# Mutations at the interface between an antibody Fv and a Halovenus HTH protein

The binder covered a patch of helices and connecting loop on an HTH domain-containing protein from Halovenus. This surface offered acidic side chains on one side, basic ones on the other, and exposed backbone between them. All structures and binding effects described here were computed, not measured.

Target sequence: MSEHGRETTYGLEDVTAVFEAREDYAEPLTATEVADELGCSRRTALNKLHDLESETDLTSKTVGARSRVWWIPVHV

Starting Fv: VH: QVQLQESGPGLVAPSQSLSITCTVSGFSLTSHIVNWVRQPPGKGLEWLGMISPSGITTYNSALKSRLSISKDNSKSQVFLKMNSLHTDDTARYYCARRDGLRFDYWGQGTTVTVSS VL: DIVLTQSPASLSASVGETVTITCRASGNVNKNLAWYQQKQGKSPQLLVYYASNLADGVPSRFSGSGSGTQYSLKINSLQPDDFGSYYCQHLDDPPYTFGGGTKLEIK

Here is the predicted structure of the unmutated complex.
Amino acid sequence: MSEHGRETTYGLEDVTAVFEAREDYAEPLTATEVADELGCSRRTALNKLHDLESETDLTSKTVGARSRVWWIPVHV
Amino acid sequence: QVQLQESGPGLVAPSQSLSITCTVSGFSLTSHIVNWVRQPPGKGLEWLGMISPSGITTYNSALKSRLSISKDNSKSQVFLKMNSLHTDDTARYYCARRDGLRFDYWGQGTTVTVSS
Amino acid sequence: DIVLTQSPASLSASVGETVTITCRASGNVNKNLAWYQQKQGKSPQLLVYYASNLADGVPSRFSGSGSGTQYSLKINSLQPDDFGSYYCQHLDDPPYTFGGGTKLEIK
Repeated sequence: MSEHGRETTYGLEDVTAVFEAREDYAEPLTATEVADELGCSRRTALNKLHDLESETDLTSKTVGARSRVWWIPVHV
Repeated sequence: QVQLQESGPGLVAPSQSLSITCTVSGFSLTSHIVNWVRQPPGKGLEWLGMISPSGITTYNSALKSRLSISKDNSKSQVFLKMNSLHTDDTARYYCARRDGLRFDYWGQGTTVTVSS
Repeated sequence: DIVLTQSPASLSASVGETVTITCRASGNVNKNLAWYQQKQGKSPQLLVYYASNLADGVPSRFSGSGSGTQYSLKINSLQPDDFGSYYCQHLDDPPYTFGGGTKLEIK
């Protein structure tokens, strides 16, 4: 068991695995879609997506007026 | 028609390991989380853990050192393994599908008795 | 981990009465709270999800309410078929813990 209670249920590799399970790693996903895959709240998924974006090549973009999507870029 | 069915050993000796299989139909293991829940005789429900569509596992913190959940998507099977069994592990074991914010389908459960 | 405390642990009531069962969470579960009915020898059956949404086929005499850390299941006009055990469960972030249960006996 970890220190301060479990800091989070999910590590960054768990979030990455959501994208890597797709046929196309670059398939854009919303925070809600990631939350549904992980079995966590949208709030938790959003926090993890922001962390992963800051630490990896995970990319995001606002689509329309109010939706944000994330994906792992394809390297050429 | 979504169905889940548990299959387990019935009787197991203490200190041995428990293996239970949940066979699902009517949905894909790549689309839904499957959870494990147990209920000792005459007692309440205890969540044990889950496996996500992408294979991420999360466990009951009190039991996690003894639990392992895995699956075979192509066989539509989810596996629960529990090591170092104690008589307190006697229970009915269920698998259940999570859909959105609910466990909407449950198996009928399989009883496991841990006895010397 | 979130601990869910149900009260009462057991309850006796007559057909036609109205009863309320409570579930207190040790932290905010953001309405991600479900209620189940379990008849003896059977699997749990979903009654309510997201604090107040009735599952398909559940009679309207059942209702759920609450937010934050305090939730309730109310059963109006009890029927003989309503006896059994009732459990709350949160589905916010895992682990998805259950309450200790409430046994409802019909007089």

Numbering runs sequentially along each chain rather than by an antibody scheme, and residues without a chain label belong to the target. Initially, heavy-chain P53, I56 and T58 rested against target E37, D14 and T9, respectively. Heavy-chain R98 and light-chain Y96 hydrogen-bonded to the target's G39 backbone, while light-chain D92 and D93 formed salt bridges with target R43.

(1) With heavy-chain S54A engineered into CDR-H2, the target was predicted to find the binder an essentially unchanged partner. The serine had only grazed target A17, V18, A21 and E37, and the alanine settled against A17. The hydroxyl therefore seemed dispensable in this setting. The starting design remained the current lead.

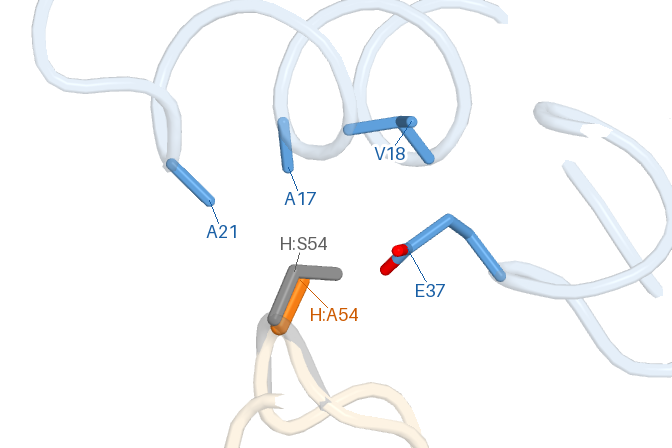
Heavy-chain S54A near target A17, V18, A21 and E37, with the old side chain gray, the new one orange and target residues blue. Only one of the repeated predictions is pictured each time, with dashes for its possible hydrogen bonds; the text counts only contacts that most of the models share.

(2) Heavy-chain S54K likely disfavored complex formation. The lysine reached target E37 and R22, making a backbone hydrogen bond with the former but bringing like charges together at the latter. As the binder shifted, heavy-chain S52 engaged target E37, while heavy-chain P53 and I56 lost packing. Repulsion and bulk plausibly explained why lysine fared worse than alanine.

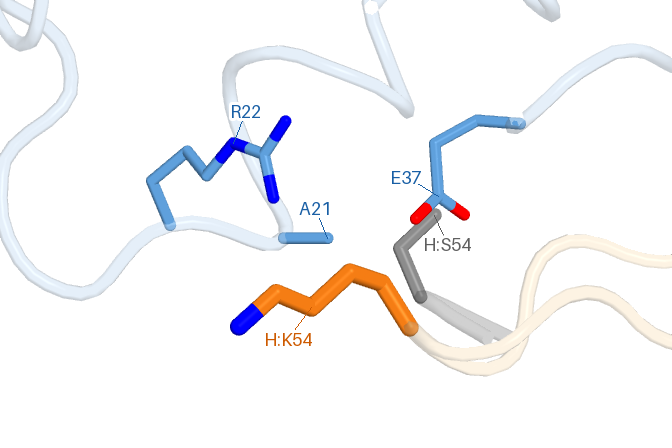
Heavy-chain S54K near target A21, R22 and E37, with the old binder superimposed on the new pose.

(3) Owing to heavy-chain M50V/light-chain D93N, the complex was predicted to weaken greatly, and no reliable binding arrangement emerged. The CDR-H2 methionine had brushed target Y10, L38 and G39. The CDR-L3 aspartate had hydrogen-bonded to target S41 and T44 and paired with R43. Removing its charge was a plausible cost, but neither mutation was tested alone.

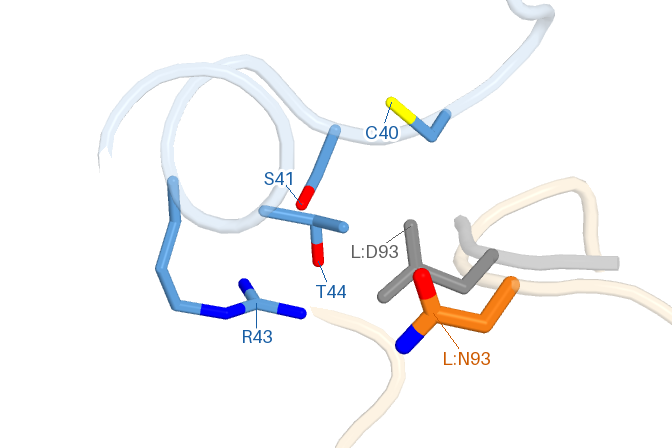
Light-chain D93N near target C40, S41, R43 and T44, superimposed on the earlier pose.

(4) With light-chain N32A/D92E introduced, the target was expected to find a tighter partner. Light-chain position 32, in CDR-L1, made no lasting contact before or after. The glutamate kept the salt bridge to target R43 and added hydrogen bonds to S41 and T44, including a backbone-to-backbone bond with S41. In the shifted pose, light-chain D93 gave up its bonds to target S41, heavy-chain S52 bonded to target E37, and heavy-chain I56 moved from target D14 to V18. Glutamate's longer reach may have helped, although its contribution was not isolated. This variant became the current lead.

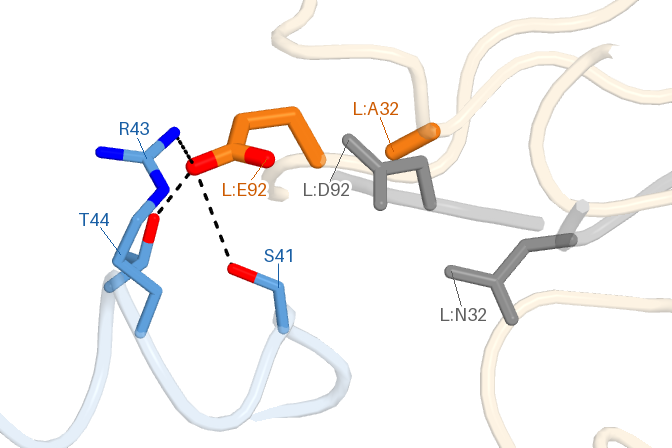
Light-chain N32A/D92E with target S41, R43 and T44.

(5) Heavy-chain I33V, in CDR-H1, likely disfavored complex formation strongly. The isoleucine had lain loosely against target D36 through G39, and with valine the binder could not be placed with confidence. Such light contacts did not explain so large a response to losing one methyl group.

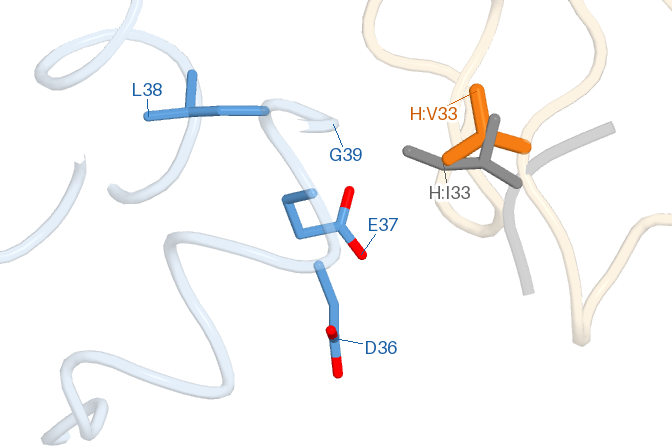
Heavy-chain I33V near target D36, E37, L38 and G39.

(6) Following heavy-chain S52G/light-chain E92D, the modelled complex stayed about as stable as before. Glycine lost the hydrogen bond to target E37, and aspartate kept only the S41 backbone bond and R43 salt bridge. The pose shifted: heavy-chain R98 traded target D36 and C40 for the G39 backbone, and heavy-chain L101 left target S41. Gains by heavy-chain I56 at target L38 and light-chain D93 at target S41 may have compensated. Neither mutation was retained.

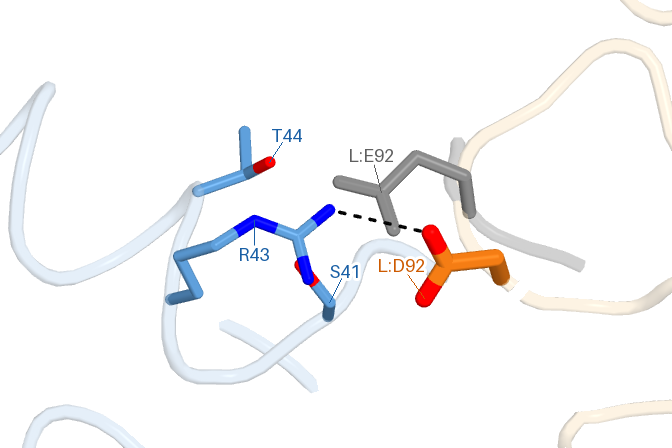
Light-chain E92D near target S41, R43 and T44.

(7) With light-chain E92S built in, the target was predicted to find a far looser partner. The variant had no dependable pose. Short, neutral serine could not reproduce the salt bridge to target R43 that both glutamate and aspartate had made, suggesting that negative charge mattered here.

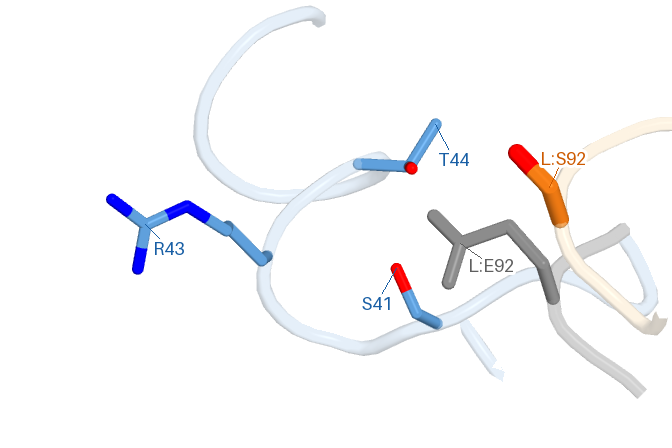
Light-chain E92S near target S41, R43 and T44.

(8) Light-chain N30Y, in CDR-L1, likely favored complex formation. Tyrosine gave up the asparagine's hydrogen bond to target R43 but still lay against that residue, and light-chain D93 gained packing with target T44. An aromatic ring offers arginine a broad, electron-rich face, which may have outweighed the lost bond. The mutation joined the current lead.

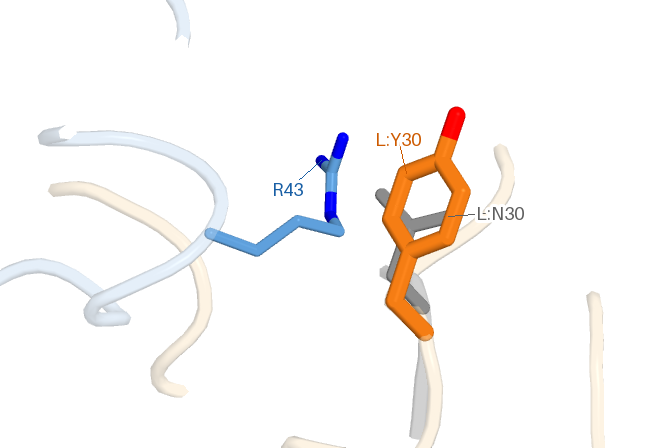
Light-chain N30Y beside target R43.

(9) Owing to light-chain K31G, the complex was predicted to strengthen. Neither residue touched the target consistently, so contacts did not explain the gain. Glycine might have eased the CDR-L1 conformation, or losing a positive charge might have suited the target's basic patch. This mutation was also carried forward.

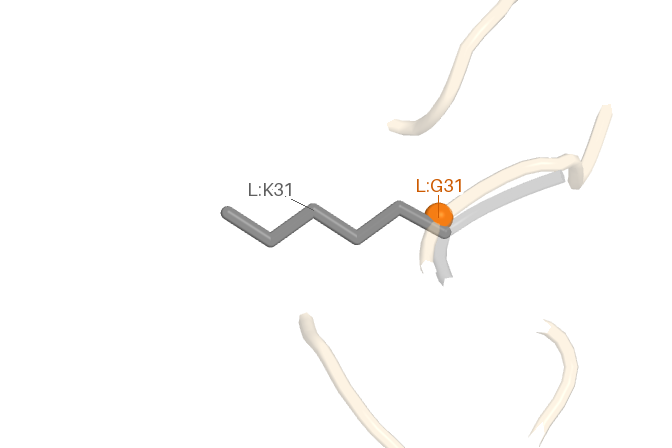
Light-chain K31G, with no target residue near enough to be drawn.

(10) With heavy-chain P53N placed in CDR-H2, the target was expected to find a looser partner. Proline had pressed against target E37, whereas asparagine merely skimmed D36 and E37. The ring probably supplied both packing and loop rigidity, and the current lead kept it.

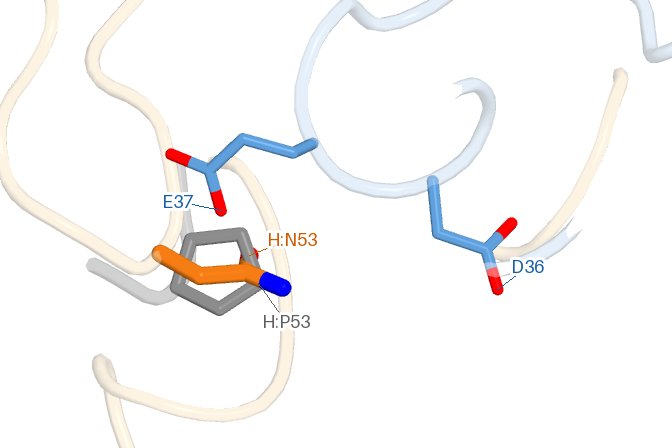
Heavy-chain P53N near target D36 and E37.

(11) Heavy-chain S52I likely disfavored complex formation by a wide margin. Isoleucine exchanged the serine's hydrogen bond and packing at target E37 for contact with L38. The binder moved and gained some packing elsewhere, but heavy-chain S54 lost its bonds to target E37 and heavy-chain I56 left target A17. Since glycine had been tolerated in variant 6, albeit alongside another mutation, branched bulk seemed a likelier cause than the missing hydroxyl alone.

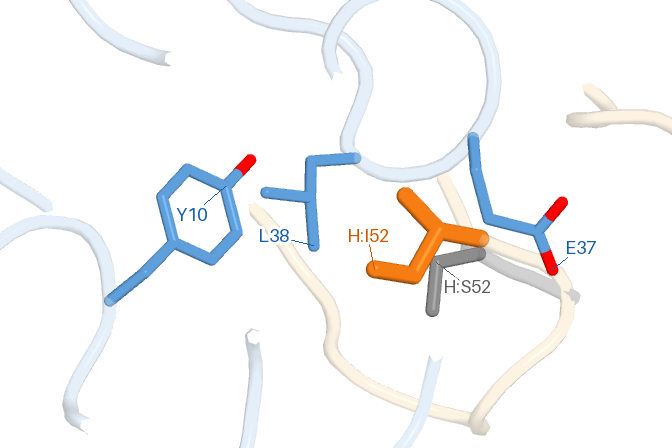
Heavy-chain S52I near target Y10, E37 and L38, with the old binder superimposed on the new pose.

(12) Owing to heavy-chain S52D/light-chain P94N, the computed complex weakened sharply, leaving its geometry uncertain. Aspartate would have put a negative charge beside target E37, the serine's former partner. Asparagine removed the CDR-L3 proline that had covered target G39 and C40. Either change could have been responsible.

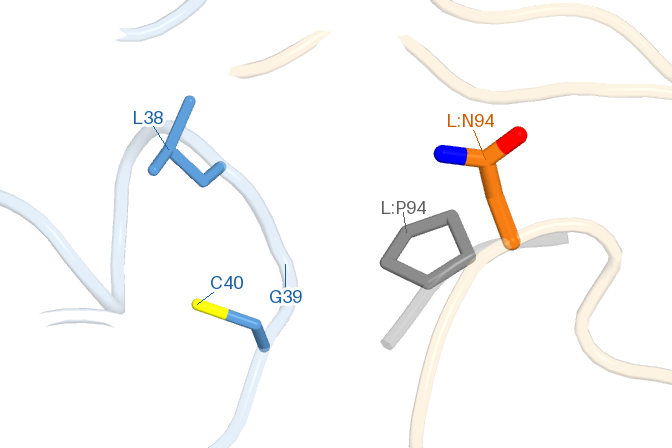
Light-chain P94N near target L38, G39 and C40, superimposed on the earlier pose.

(13) With heavy-chain P53R/light-chain Y30L engineered in, the target was predicted to find a much looser partner. No credible pose remained once the rings lying against target E37 and R43 had both been replaced. Arginine might in principle have paired with E37, but its effect could not be separated from that of the leucine.

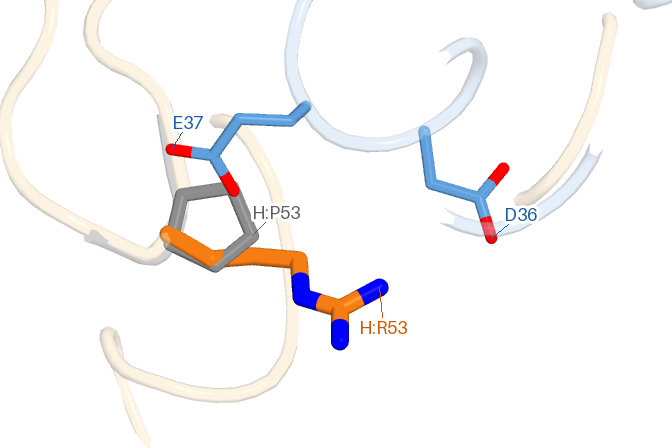
Heavy-chain P53R near target D36 and E37.

(14) Heavy-chain L101I, in CDR-H3, likely disfavored complex formation severely. Both isomers contacted target S41, yet two salt bridges disappeared: heavy-chain R98 with target D36, and light-chain E92 with target R43. Branching closer to the backbone may have disturbed the surrounding fit.

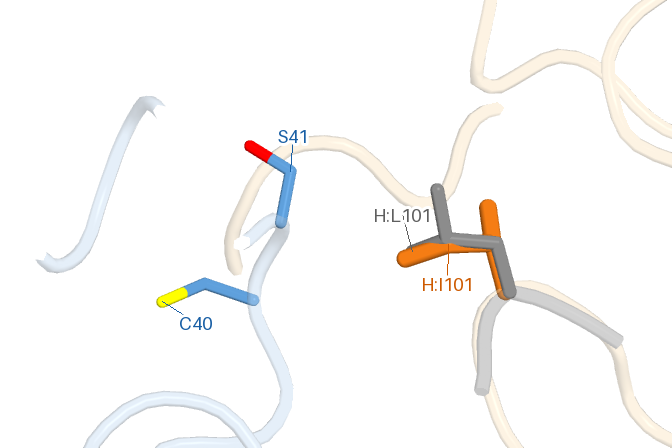
Heavy-chain L101I near target C40 and S41.

(15) Owing to heavy-chain P53N/R98Q, the complex was predicted to weaken greatly. The CDR-H3 arginine had paired with target D36, covered G39 and bonded to the C40 backbone. Glutamine scarcely reached G39 and asparagine only grazed E37, although heavy-chain L101 gained contact with target C40. Because heavy-chain P53N alone had cost less, losing the arginine probably added to the penalty.

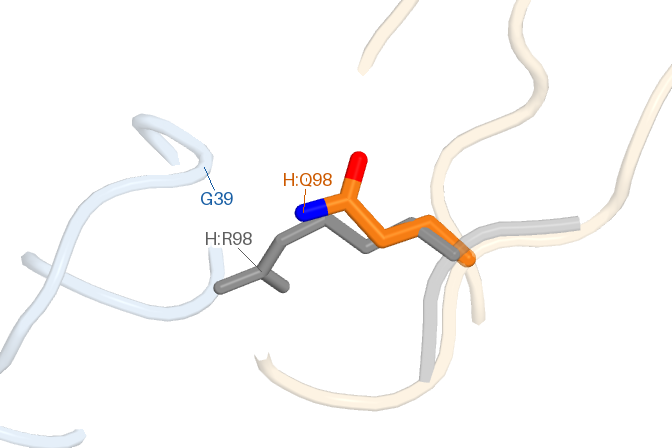
Heavy-chain R98Q near target G39, with the old binder superimposed on the new pose.

The best design overall was variant 9, which combined light-chain N30Y/K31G/N32A/D92E with the original heavy chain. It was predicted to bind far better than the starting Fv, through a confidently modelled interface.

Final Fv: VH: QVQLQESGPGLVAPSQSLSITCTVSGFSLTSHIVNWVRQPPGKGLEWLGMISPSGITTYNSALKSRLSISKDNSKSQVFLKMNSLHTDDTARYYCARRDGLRFDYWGQGTTVTVSS VL: DIVLTQSPASLSASVGETVTITCRASGNVYGALAWYQQKQGKSPQLLVYYASNLADGVPSRFSGSGSGTQYSLKINSLQPDDFGSYYCQHLEDPPYTFGGGTKLEIK

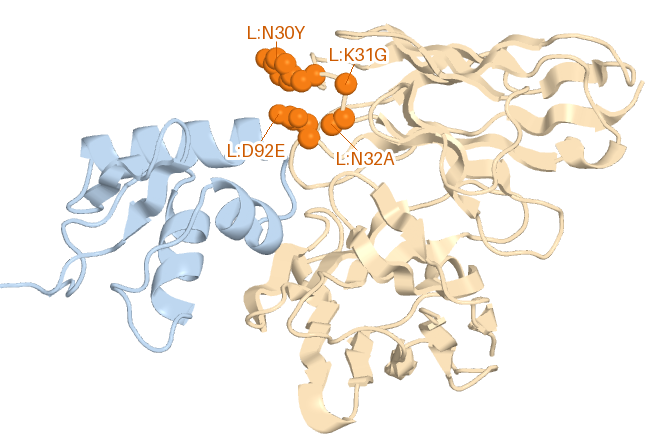
The whole final complex, with the target pale blue, the binder pale orange and side chains differing from the start as orange spheres.

Taken together, the predictions favored a binder that held the target's G39–S41 loop and complemented the charges on either side. At the basic side, they favored an acid at light-chain 92 and tyrosine at light-chain 30, both facing target R43, with light-chain D93 paired to target K48. Small residues suited light-chain 31 and possibly 32, without lasting contact. At the central loop, the preferred design kept packing from light-chain P94 and heavy-chain L101, and hydrogen bonds to the target backbone from light-chain Y96 and heavy-chain R98. That arginine also reached target D36, while compact heavy-chain S52, P53 and S54 fitted around target E37.

The predictions argued against bulk at heavy-chain 52, lysine at heavy-chain 54, replacing heavy-chain P53, and neutralizing the binder's charged contacts. They also favored keeping the exact hydrophobic shapes of heavy-chain I33 and L101, where even conservative mutations carried large computed penalties.